The target is the alpha chain of bacterial succinyl-CoA ligase (ADP-forming).

Target sequence: MSVFIDKNTKVMVQGITGSTALFHTKQMLDYGTKIVAGVTPGKGGQVVEGVPVFNTVEEAKNETGATVSVIYVPAPFAADSILEAADADLDMVICITEHIPVLDMVKVKRYLQGRKTRLVGPNCPGVITADECKMVLCLAIFTKKVMLV

Starting binder: MSERLREWLRVLREQARRMIRDLGVARYRRGMSEFLDYYAGDDFGPDELAFIRRAFEEFAEELAA

Nothing here was measured: every structure and every effect on binding is a model's prediction.

The first candidate introduced R27L into the binder, which sharply decreased its predicted affinity. In the starting design, R27 on helix 2 formed a salt bridge with the target's D104 and a hydrogen bond to the backbone of P76. Leucine can make neither, which may be why the model could no longer place the binder reliably. The starting design remained the reference, the best so far and the base for the next change.

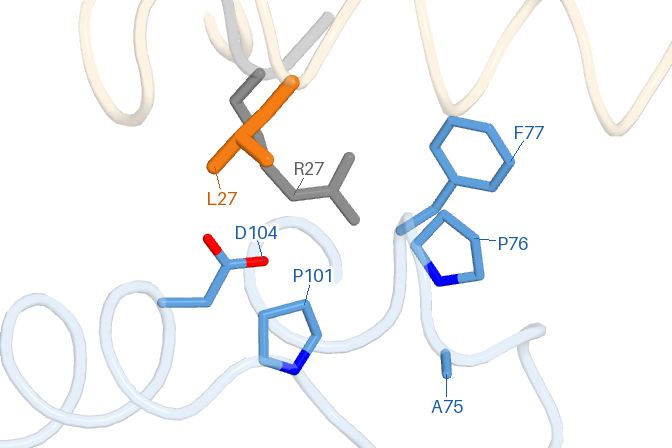
R27L overlaid on the reference pose near target P76 and D104, with the old side chain gray, the new one orange and target residues blue. The close-ups each come from a single predicted structure, whose polar contacts are dashed; the discussion ignores those that don't recur across predictions.

Should the binder carry R18V and E34K, the model indicated, its affinity would fall steeply. R18 on helix 1 had paired with the target's acidic D80 and E84, while E34 on helix 2 lay against P76 and F77. No dependable pose emerged. The lost salt bridges are a plausible cause, though neither change was tested alone.

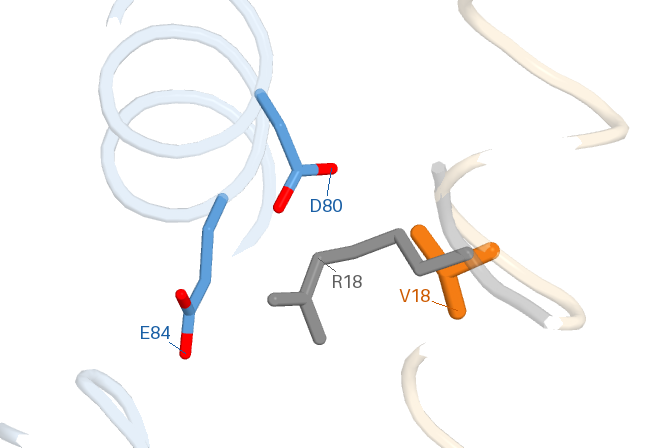
R18V overlaid on the reference pose, beside target D80 and E84.

For L23V, the predicted binding verdict was much worse. The binder's L23 had nestled against target A79, D80 and K107, and with valine the binding position became uncertain. Valine is shorter and less comfortable in a helix, so it may have underfilled this site.

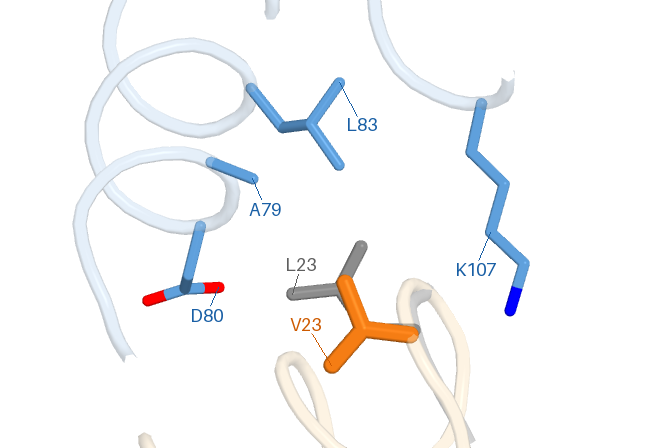
L23V overlaid on the reference pose, among target A79, D80, L83 and K107.

R21K with Y38R likely made the binder far looser than the reference. R21 had formed a salt bridge with target D87, and Y38 had rested on target P74. The model found no convincing arrangement. Since lysine keeps the positive charge, losing the aromatic ring looks the likelier problem, but the pair cannot be separated.

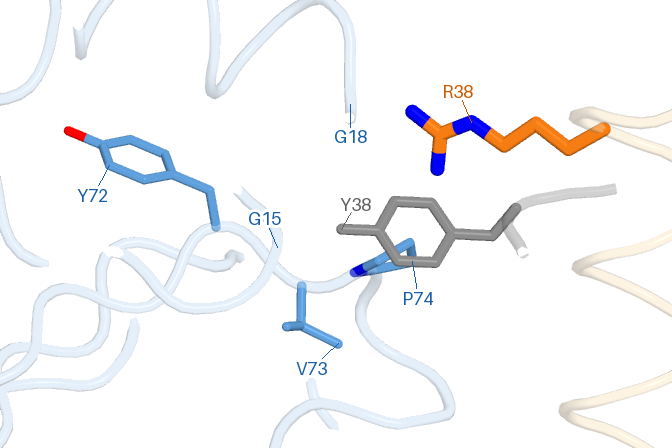
Y38R overlaid on the reference pose, near target Y72, V73 and P74.

Carrying Q15I, the binder was predicted to attach much more firmly. On helix 1, isoleucine kept glutamine's contact with target P41 but gave up its hydrogen bond to D80. Elsewhere, binder R18 gained a hydrogen bond to the D80 backbone, and Y38 and Y39 reached target V73 and F77, while L12 and L23 let go of P41 and A79. A nonpolar side chain here may have let the helices settle better. This became the reference.

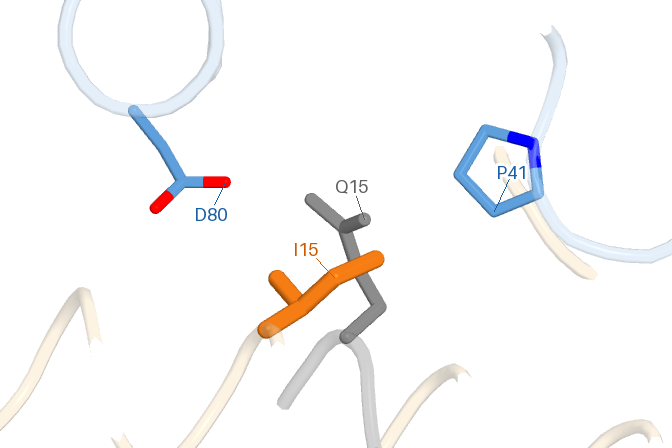
Q15I beside target P41 and D80.

According to the prediction, G31L with Y39D made the binder far worse at holding the target. Both sit on helix 2, where G31 had only grazed target F77 and Y39 had leaned on P41 and F77. With no reliable pose to inspect, one guess is that aspartate's charge was unwelcome against those nonpolar rings.

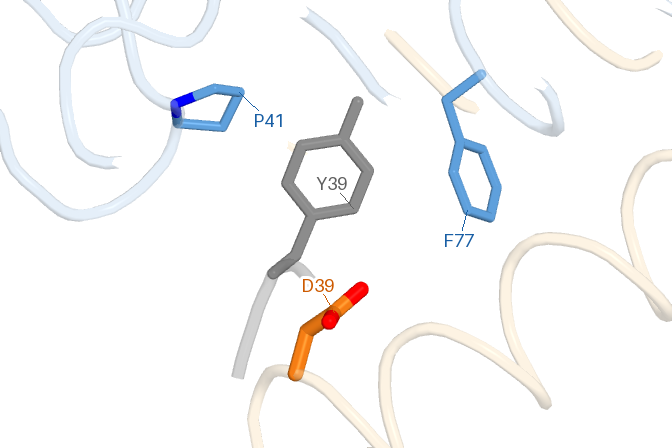
Y39D overlaid on the reference pose, near target P41 and F77.

Introducing W8F, L23F, F35L and D43Q together increased the predicted affinity. F8 touched target P41 as well as G42. F23 added A79 to leucine's contacts with L83, D104 and K107, though the backbone hydrogen bond to K107 went. L35 stayed on F77. In the binder's loop, Q43 traded a salt bridge with target K43 for a hydrogen bond to the P41 backbone and packing on G42 and K43. Binder Y38 also gained a hydrogen bond to the target's G15 backbone, while I15 left P41. No single change can take the credit, and all four entered the reference.

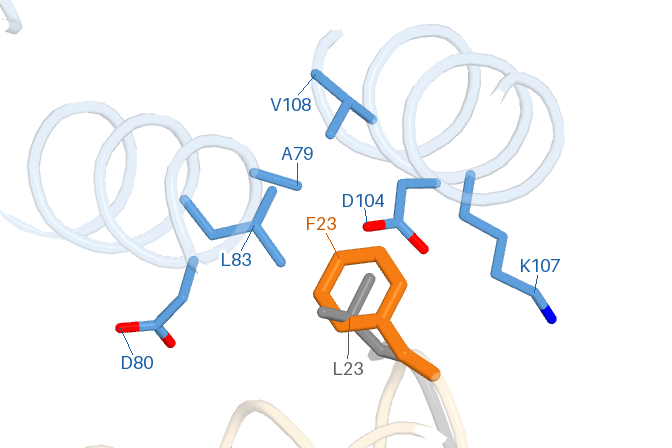
L23F among target A79, L83, D104, K107 and V108.

Were the binder to carry D22V and E34P as well, its affinity was expected to rise. V22 kept aspartate's contact with target L83 and added Y111, while P34 lay on target P76 as glutamate had. Both changes replaced an acid with a nonpolar side chain, which plausibly suited these nonpolar partners. The pair was carried forward.

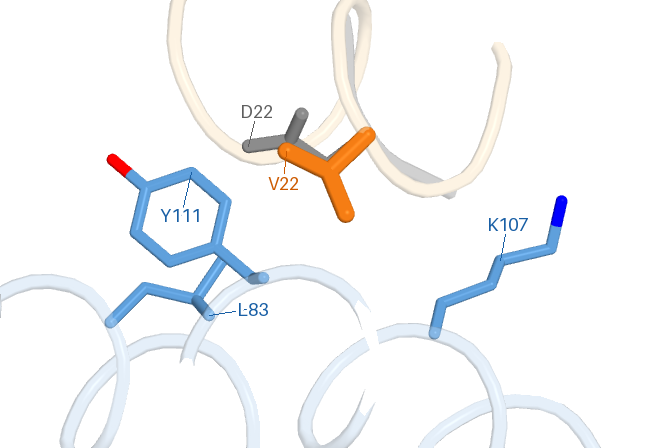
D22V near target L83, K107 and Y111.

With G31L and L35G, the computed verdict was that binding worsened. Binder L31 now reached target P76 and F77, but G35 hardly met F77, and P34 slipped off P76. Binder R4 and Y38 also lost their packing on G42 and hydrogen bond to G15, respectively. Bulk at position 31 apparently did not make up for its removal at 35, and the reference stood.

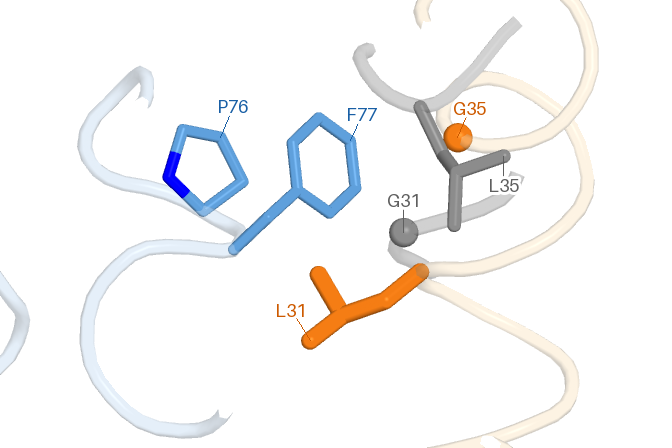
G31L and L35G beside target P76 and F77.

R18Y, F23L, Y38H and Q43H likely made for a far looser binder, one the model could not position with confidence. The set removed R18's salt bridges to target D80 and E84 and shrank F23, which had spanned A79, L83, D104, K107 and V108. It also replaced Y38 and Q43, both hydrogen-bonded to target backbone. Any of these could have contributed.

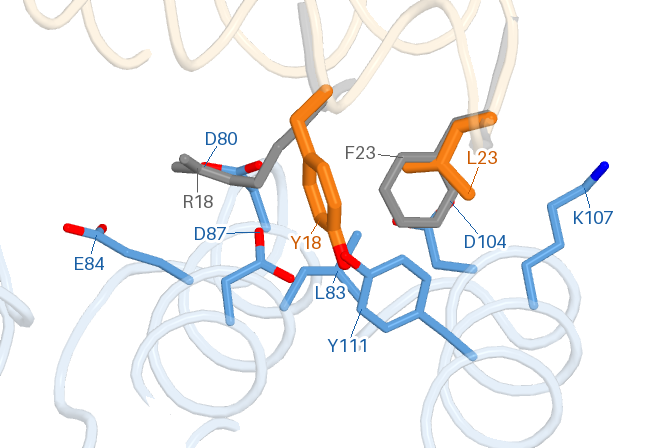
R18Y and F23L overlaid on the reference pose, near target D80, L83, E84 and K107.

Carrying F8Q, V22L, L35F and D42L, the binder was expected to attach far less firmly, and its placement was again uncertain. F8 had covered target P41 and G42, V22 had met L83 and Y111, and D42 had paired with target K43. Phenylalanine had already served at position 35 against F77, so suspicion falls more on the other changes.

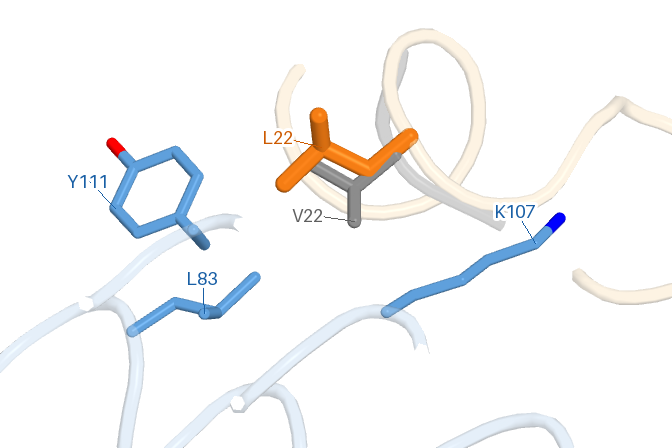
V22L near target L83, K107 and Y111.

According to the prediction, R10E with L35G left the binder worse at holding the target. R10 on helix 1 had formed a salt bridge with target E59, whereas the like-charged glutamate found no lasting partner. G35 again only brushed F77, and binder Y38 lost its packing on target G15 and G18. Glycine's missing side chain and tendency to loosen helices may have mattered in both this and the earlier L35G candidate.

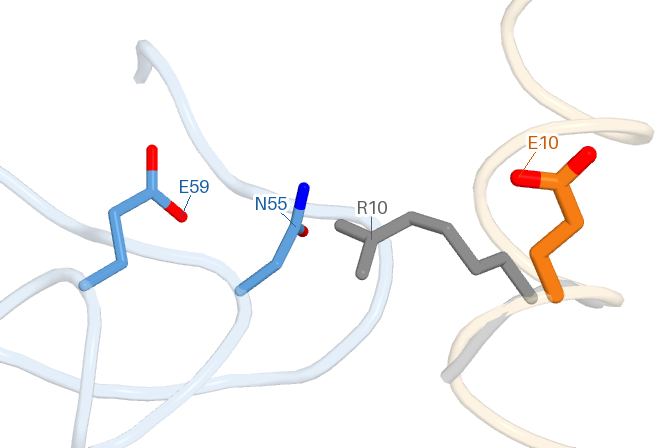
R10E near target N55 and E59.

Introducing E7R and M19R greatly decreased the predicted affinity. Binder E7 had scarcely touched target N55. The new R7 paired with E59, but R10 lost its own bridge to that residue. R19 added target F77 to methionine's contact with D80 without forming a salt bridge, while binder R4 and P34 came away from G42 and P76. Burying a charge at position 19 may have been costly, but the contacts do not explain so large a drop.

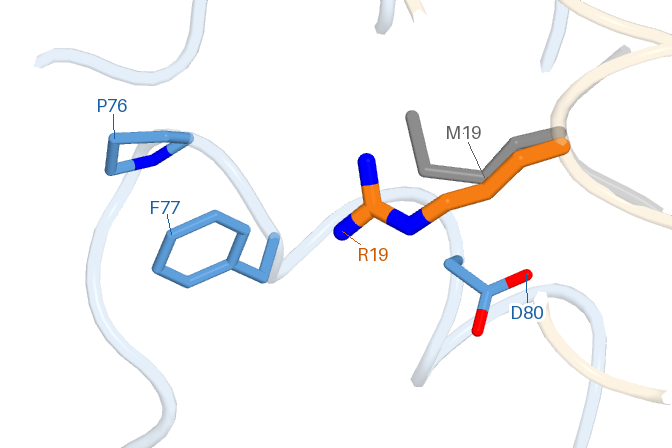
M19R beside target P76, F77 and D80.

Should the binder carry F8T, R18E, L35G and Q43F, its modelled affinity would plunge. No trustworthy pose was found. R18E set a negative charge where target D80 and E84 had met a positive one, probably causing repulsion. The other changes removed the ring on target P41 and G42, the side chain on F77, and the amide that could bond to the P41 backbone.

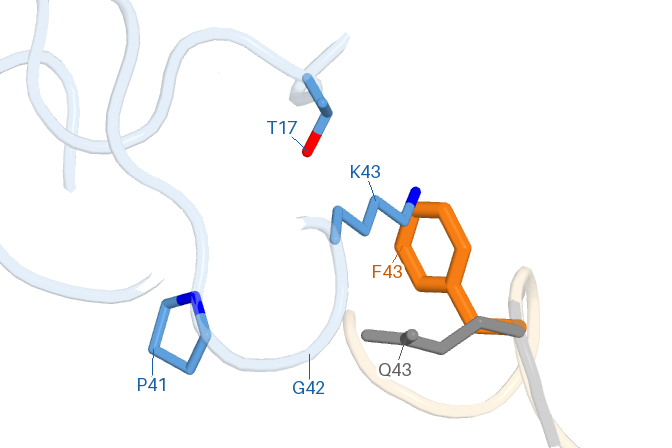
Q43F overlaid on the reference pose, near target P41, G42 and K43.

For E7I with L35Y, the predicted verdict was roughly steady binding. I7 made fuller contact with target N55, Y35 took leucine's place on F77, and binder R18 gained a salt bridge to D87. Position 35 seemed to accept various large side chains, but the added contacts brought no clear benefit, so the reference was kept.

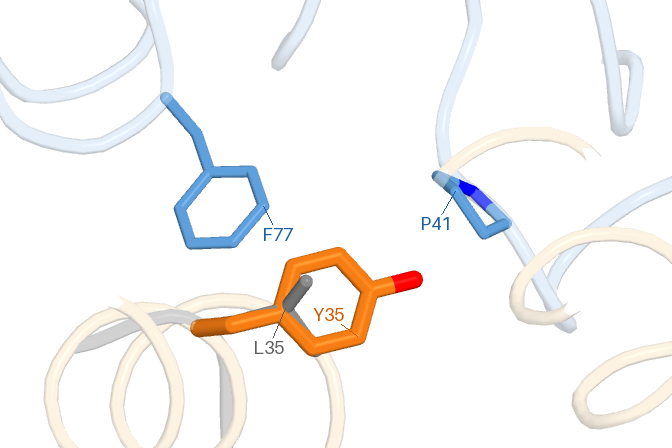
L35Y beside target P41 and F77.

R4Q with E7F likely made the binder looser than the reference. Q4 replaced arginine's packing on target G42 with a hydrogen bond to its backbone, and F7, like glutamate, only skimmed N55. Binder R10 again lost its salt bridge to target E59, which may account for part of the decline.

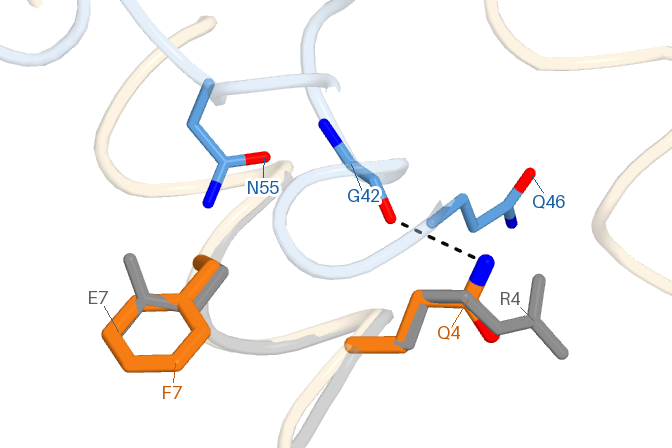
R4Q and E7F near target G42, Q46 and N55.

The best design overall therefore carried W8F, Q15I, D22V, L23F, E34P, F35L and D43Q. It was predicted to bind far better than the start, with a confidently modelled interface.

Final binder: MSERLREFLRVLREIARRMIRVFGVARYRRGMSPLLDYYAGDQFGPDELAFIRRAFEEFAEELAA

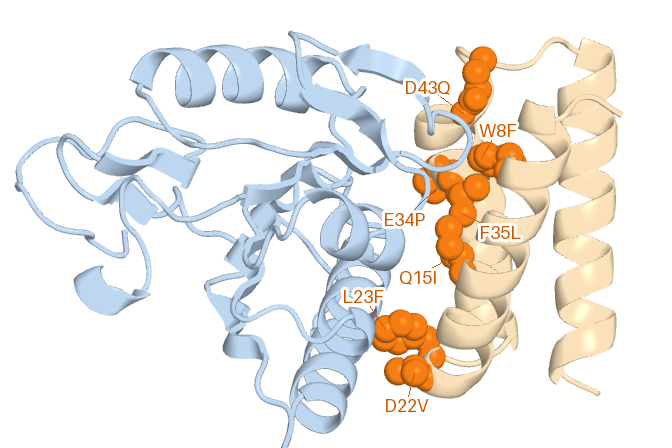
The final complex, with the target pale blue, the binder pale orange and side chains that differ from the start as orange spheres.

Against this target, the predictions favor nonpolar packing supported by well-placed arginines. The firmest evidence comes from single changes: isoleucine over glutamine at binder position 15, arginine over leucine at 27 beside target D104 and P76, and more bulk than valine at 23, where phenylalanine filled the site around target L83 and K107.

The rest rests on combined changes. On helix 1, the predictions favor F8 over target P41 and G42, V22 against L83 and Y111, R18 facing D80 and E84, and R10 facing E59. On helix 2, they favor P34 on target P76, a large side chain at 35 on F77, and tyrosines at 38 and 39 along the loops bearing P74 and P41. In the binder's loop, D42 and Q43 suit target K43 and the nearby backbone. They disfavor acids at binder positions 10, 18 and 39, glycine at 35, and the arginine pair at 7 and 19, where new contacts came with weaker predicted binding.